The binder covered a largely hydrophobic surface of a DUF3108 domain-containing protein from Porphyromonas, formed by the N-terminal helix and neighbouring strands and loops, with several charged residues alongside.

Target sequence: MRKFIYAIMGLFISLASSAQAFLPTDPIGTTLQYEVTKRDTVTNSYYVLKGLKKSPQGLWMEVEIKGSLKDKKGERVVLKILHKPNALAMDIGRLITDAIEMDKEAAEKLQASAKGELLSIPLQNTNDKLPLEKSKIYIKVSRIITVSINMGWKEKAIVGRETLDLPIGKYETFVMKGRVHVDFGIGILRKGIDINYTFWIAPGVGVVKYERKAMDSKETCRLVKKILPQS

Starting minibinder, 79 residues: GKEELKRRLKEAKRIANAADTPRKIAKQMLRFKRLAREAKDEDIKTLYIIAYFYLGIVLLFHIEGSEQEDEAEELLKQV

Modelled complex:
Amino acid sequence: MRKFIYAIMGLFISLASSAQAFLPTDPIGTTLQYEVTKRDTVTNSYYVLKGLKKSPQGLWMEVEIKGSLKDKKGERVVLKILHKPNALAMDIGRLITDAIEMDKEAAEKLQASAKGELLSIPLQNTNDKLPLEKSKIYIKVSRIITVSINMGWKEKAIVGRETLDLPIGKYETFVMKGRVHVDFGIGILRKGIDINYTFWIAPGVGVVKYERKAMDSKETCRLVKKILPQS
Amino acid sequence: GKEELKRRLKEAKRIANAADTPRKIAKQMLRFKRLAREAKDEDIKTLYIIAYFYLGIVLLFHIEGSEQEDEAEELLKQV
């Protein structure tokens, strides 16, 4: 149960990783500091570039998310994000299957598979219709119980432009709003939630701010610092 | 039989959908866990196991989306 819960938590963190401002030319070890405001609390989140791998589809970035530069024990999530010239894309199914495979007990008890598309966010302002990608994940938790997870964009549109004056600098952005539907099915039981995103995207930089709303919760995240590795 | 299974399914769905706080969700999870242990009919046992896992997922939604995030996380460890 506990390891299954951590895999599901990775799902919500993966959507936050769309607030990425890594460049293809950034050296490994580059760290983005985001200021996160949630309820009455302001905290920092650190995205660390751990790896780069070229492919025919684009550049795969391996990104670690942690709450402190000094907290080695707080490192819980590593994401794989495809950087393409016009989009950031995430393999949500791979996130879940990798999380299960990396946990020995979970890998022995759970069988997961995924089908579908990478979920993407645009990196360029465009009048073209944005794709509404979706992904399906199946997790067999016992002989008789399979959990299905559906996740996809239900709405995705560029809605305007905005100049942001952030601690790291001034950015000309375009604004994307979207709605992601996530639902979980176990036999006849299904539960869904909509997550509303707003992304501020600076061409040539990436996502410099996002806002996420789900149920009663609102989270705002903004880029405050980019830290290059020493040497 | 089939009619008893249908009745228990309808009631389990109603109970699961009505649990709207982390504490209520955890309470019903423990109830369904106990009912699954005690059930002699395999279909009824399976029903209660499914309801238990479904509520576990609903409790996860509360961790992500609610002011009761710490309480929900602690309750998940207990179940």

All structures and outcomes were computed by modelling, and none was measured in an experiment. Each round made one edit to the binder and compared the result with the working design, the best variant up to that point.

## Round 1: G65F

Binder G65, at the end of helix 3, only grazed target residues A214 to S217. Phenylalanine was predicted to improve binding greatly and was kept. The ring lay against target F12, I193, I195, R212, A214 and M215, and its backbone hydrogen-bonded to that of S217. It probably filled a mostly nonpolar space that glycine left empty.

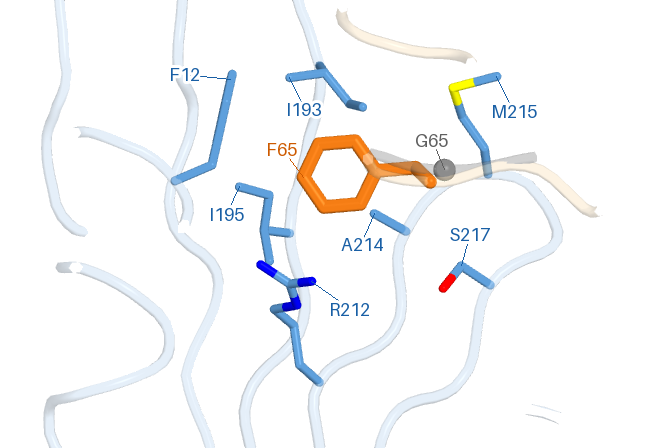
G65F (old residue gray, new orange) with target F12, I193, I195, R212, A214, M215 and S217 in blue. Throughout, dashed lines are the polar contacts of just the one model drawn; the text follows the consensus of the predictions, so the two can differ.

## Round 2: M29L

In helix 2, binder M29 touched target M1. Leucine was predicted to leave binding about the same and was not adopted. It hardly reached M1, suggesting that this contact mattered little.

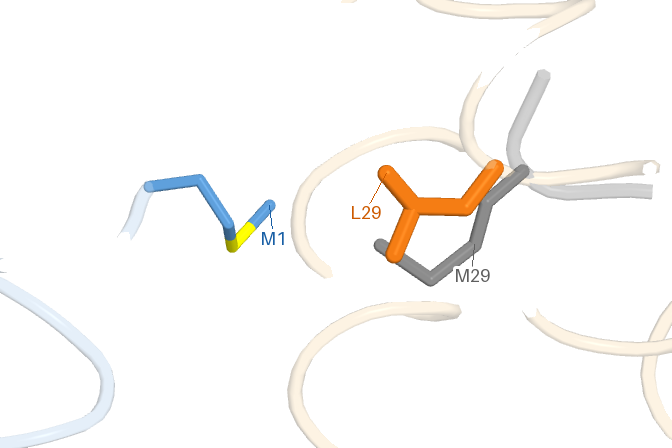
M29L with target M1.

## Round 3: I57F

Binder I57, midway along helix 3, rested against target F4, F184 and I186. Phenylalanine was expected to hurt and was dropped. It also reached target I8 and V147, but binder K13 and I50 lost target L189, so the larger ring may have shifted the surrounding fit.

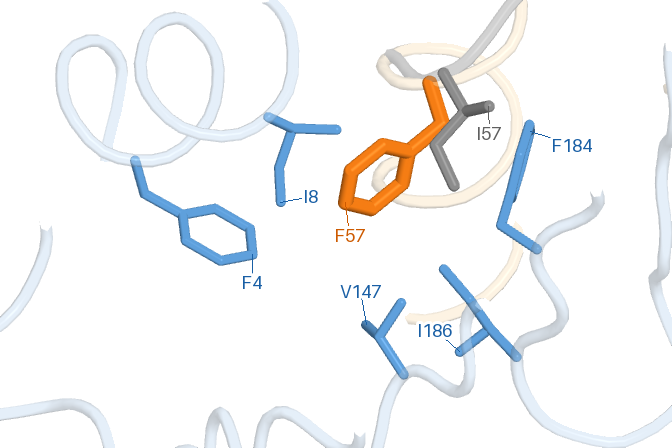
I57F with target F4, I8, V147, F184 and I186.

## Round 4: F61A

A turn further on, binder F61 contacted target F12, F184, K191, G192 and I193. Alanine was predicted to stabilize the complex and entered the working design. It retained only F12, but binder Y54 gained a hydrogen bond to the target R190 backbone, and binder F53 met target I145. Removing bulk may have let the helix settle better.

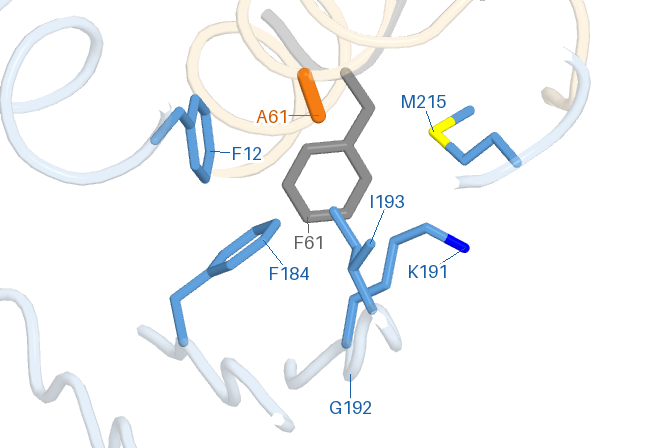
F61A with target F12, F184, K191 and I193.

## Round 5: E67Q

Binder loop residue E67 formed a salt bridge with target R39 and backbone hydrogen bonds to R39 and D216. Glutamine made little predicted difference and was not kept. It exchanged the salt bridge for a hydrogen bond to the target D216 backbone, possibly an even trade.

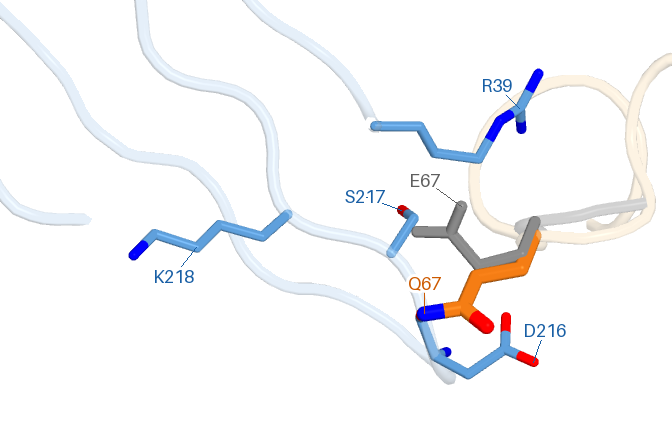
E67Q with target R39, D216, S217 and K218.

## Round 6: K13A

From helix 1, binder K13 leaned on target L189. Alanine was expected neither to help nor to hurt, so lysine stayed. The contact nearly vanished, implying that it contributed little.

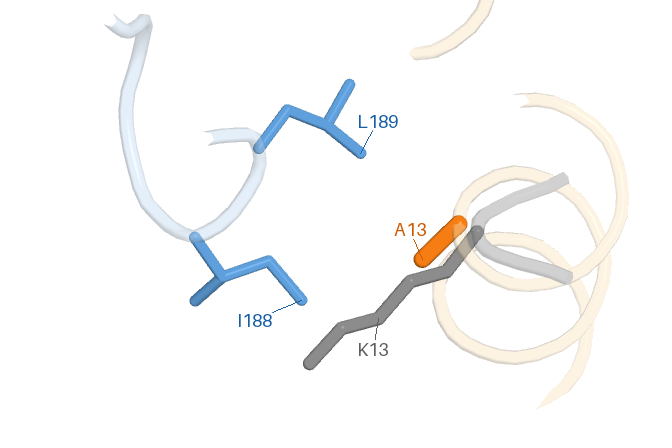
K13A with target I188 and L189.

## Round 7: A51K

Binder A51, in helix 3, just brushed target L189. Lysine was predicted to impair binding and was discarded. It made fuller contact with L189, but binder Y54 lost its packing and hydrogen bond with target R190. The long side chain may have disturbed that nearby fit.

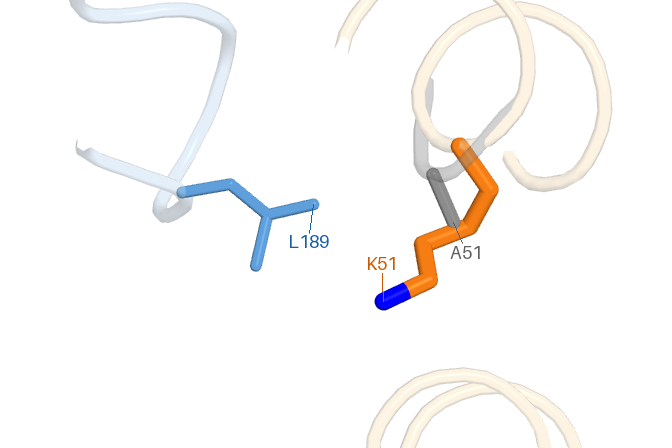
A51K with target L189.

## Round 8: I50L

Binder I50, in helix 3, sat against target I145 and I186. Leucine was predicted to destabilize the complex severely and was rejected. It touched the same residues, and binder E67 came close to the like-charged target D216, but these contacts did not explain so large a loss.

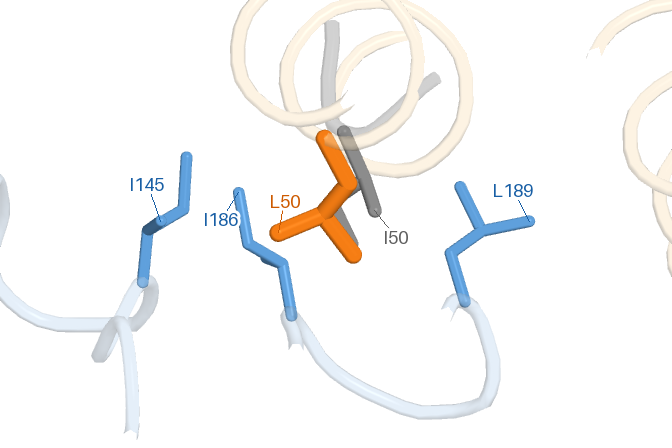
I50L with target I145, I186 and L189.

## Round 9: Y54F

Binder Y54, in helix 3, lay across target F184, L189, R190 and K191 and hydrogen-bonded to the R190 backbone. Phenylalanine was expected to hurt, and tyrosine remained. The ring held its contacts and added target G185, but lacked the hydroxyl for the hydrogen bond, which may have mattered in this particular working design.

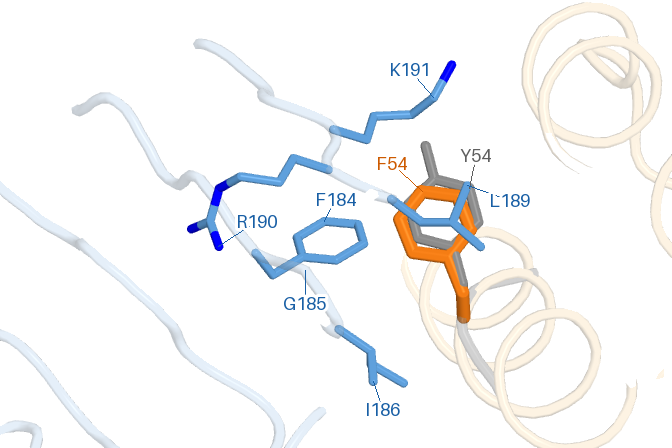
Y54F with target F184, G185, L189, R190 and K191.

## Round 10: V58Y

Binder V58, also in helix 3, touched target F184 and K191. Tyrosine was predicted to impair binding greatly and was dropped. It reached target I193 and hydrogen-bonded to the K191 backbone, but left F184, while binder F53, Y54 and I57 lost interactions. The ring was probably too large for the site.

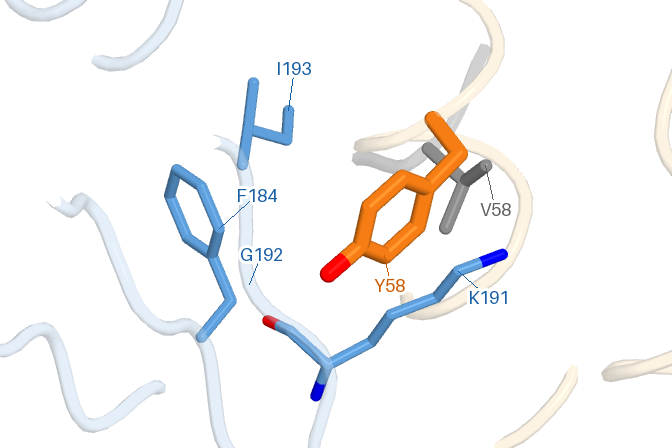
V58Y with target F184, K191, G192 and I193.

## Round 11: I50Q

Binder I50 still rested on target I145 and I186. Glutamine was predicted to improve binding and was carried forward. It preserved those contacts and added a hydrogen bond to the target I144 backbone. The likely advantage was its amide, which can pair with a backbone group as neither isoleucine nor leucine can.

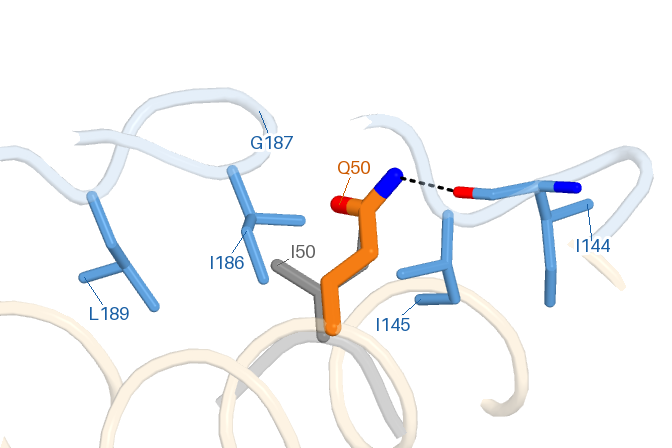
I50Q with target I144, I145 and I186.

## Round 12: E67D

Binder E67 formed a salt bridge with target R39 and a backbone hydrogen bond to the like-charged D216. Predicted stability was about the same with aspartate, which was not adopted. The shorter side chain still touched both residues but made neither bond, so those bonds appeared dispensable.

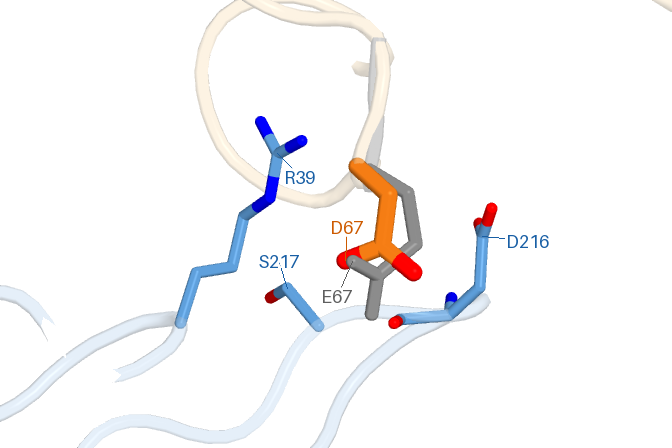
E67D with target R39, D216 and S217.

## Round 13: E69G

In helix 4, binder E69 formed a salt bridge with target K38. Glycine was expected to help and joined the working design. It scarcely met target R39, but binder E64 now paired with target K38, binder D70 paired with R39, and the binder S66 backbone hydrogen-bonded to R39. Glycine's flexibility may have allowed a better arrangement of the neighbouring charges.

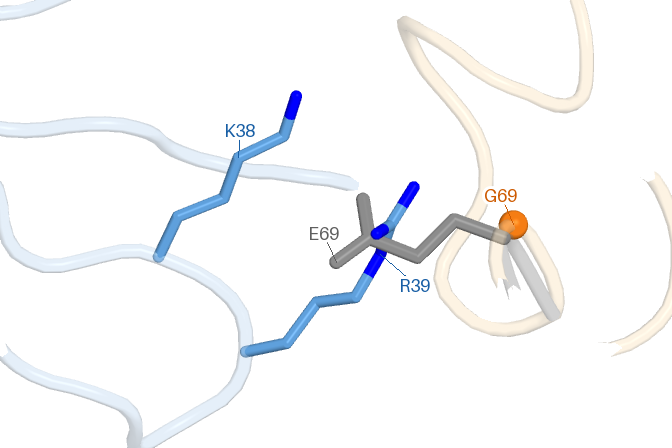
E69G with target K38 and R39.

## Round 14: L60V

Binder L60, in helix 3, contacted I5, I8 and M9 of the target's N-terminal helix. Valine left predicted binding essentially unchanged and was not kept. It touched target I8, M9 and F12, while binder L76 picked up target I5, perhaps compensating for the shorter side chain.

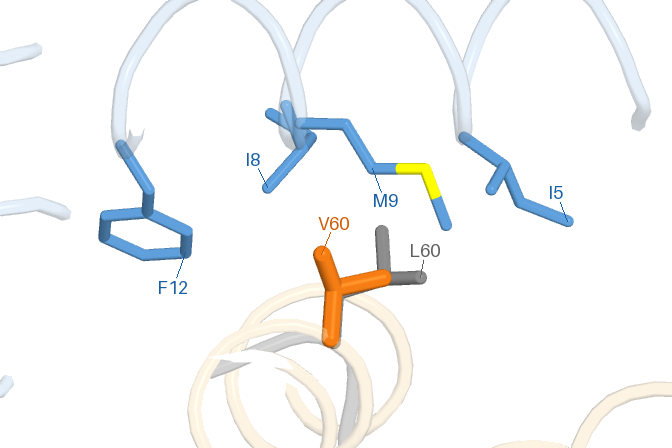
L60V with target I5, I8, M9 and F12.

## Round 15: A61F

Binder A61 touched only target F12. Restoring phenylalanine was predicted to destabilize the complex, so alanine stayed. The ring regained target F184 and I193, but binder Y54 lost target I186 and binder I57 lost target I8. As in round 4, bulk here seemed to come at the expense of neighbouring contacts.

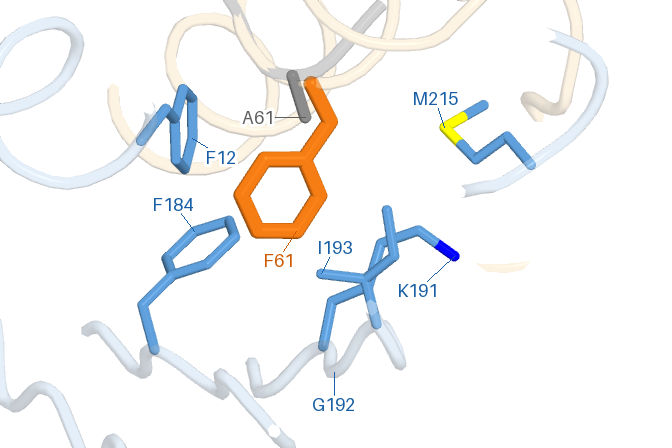
A61F with target F12, F184, K191 and I193.

## Round 16: Y54L

Binder Y54 now contacted target F184, I186, L189, R190 and K191, still hydrogen-bonding to the R190 backbone. Leucine was expected to have little effect and was not adopted. It reached the same residues without the hydrogen bond, suggesting that nonpolar packing sufficed at this stage.

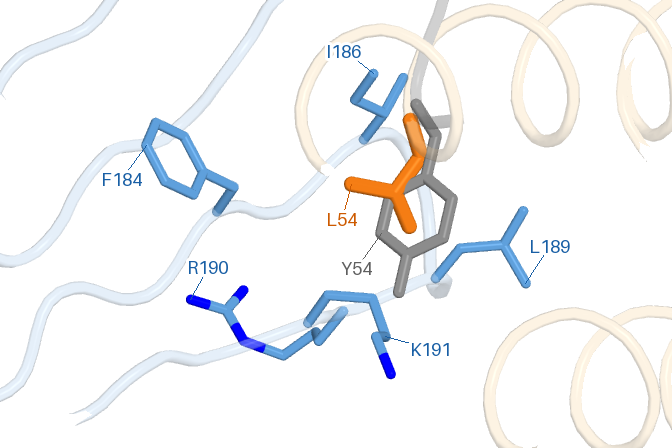
Y54L with target F184, I186, L189, R190 and K191.

## Round 17: Y54F

Binder Y54, with the same contacts and hydrogen bond, was again replaced by phenylalanine. This time predicted binding was about the same, and the working design stood. The ring gained target G185 but lost I186 and the bond to R190. The contrast with round 9 suggested that the hydroxyl mattered less once I50Q+E69G was present, though the contacts did not show why.

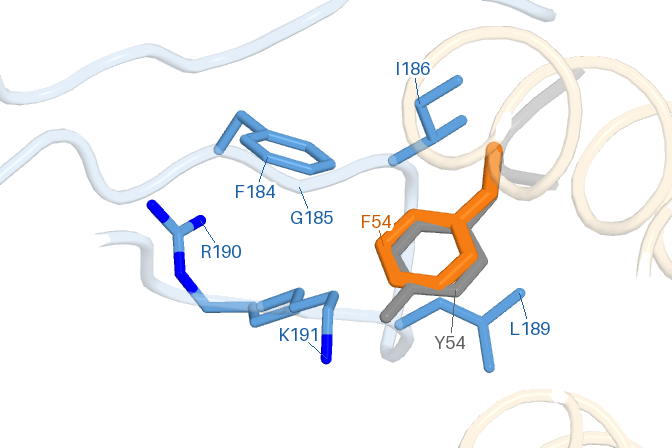
Y54F with target F184, G185, I186, L189, R190 and K191.

## The final design and the target's preferences

The best design overall came from round 13 and carried I50Q+F61A+G65F+E69G. It was predicted to bind far better than the start, with a confidently modelled interface.

Final sequence: GKEELKRRLKEAKRIANAADTPRKIAKQMLRFKRLAREAKDEDIKTLYIQAYFYLGIVLLAHIEFSEQGDEAEELLKQV

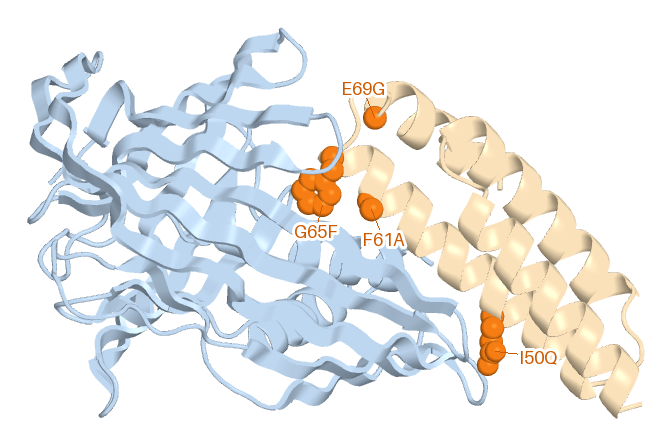
The final complex, with the target pale blue, the binder pale orange and the side chains that differ from the start as orange spheres.

The predictions favored an interface carried by binder helix 3, with side chains sized to each site. The largest gain came from phenylalanine at binder position 65, against target F12, I195 and M215. Binder F53, I57, V58 and L60 supplied further nonpolar contacts. Position 54 suited a large hydrophobic side chain against target F184 and L189, with tyrosine the safest choice, and position 50 did best with glutamine reaching the target I144 backbone. Near target K38 and R39, the models favored glycine at binder position 69, with E64 and D70 providing the salt bridges.

Binder positions 13, 29, 60 and 67 tolerated the edits tried. The predictions argued against leucine at 50, lysine at 51 and aromatic rings at 57, 58 and 61, even where the larger side chain touched more of the target.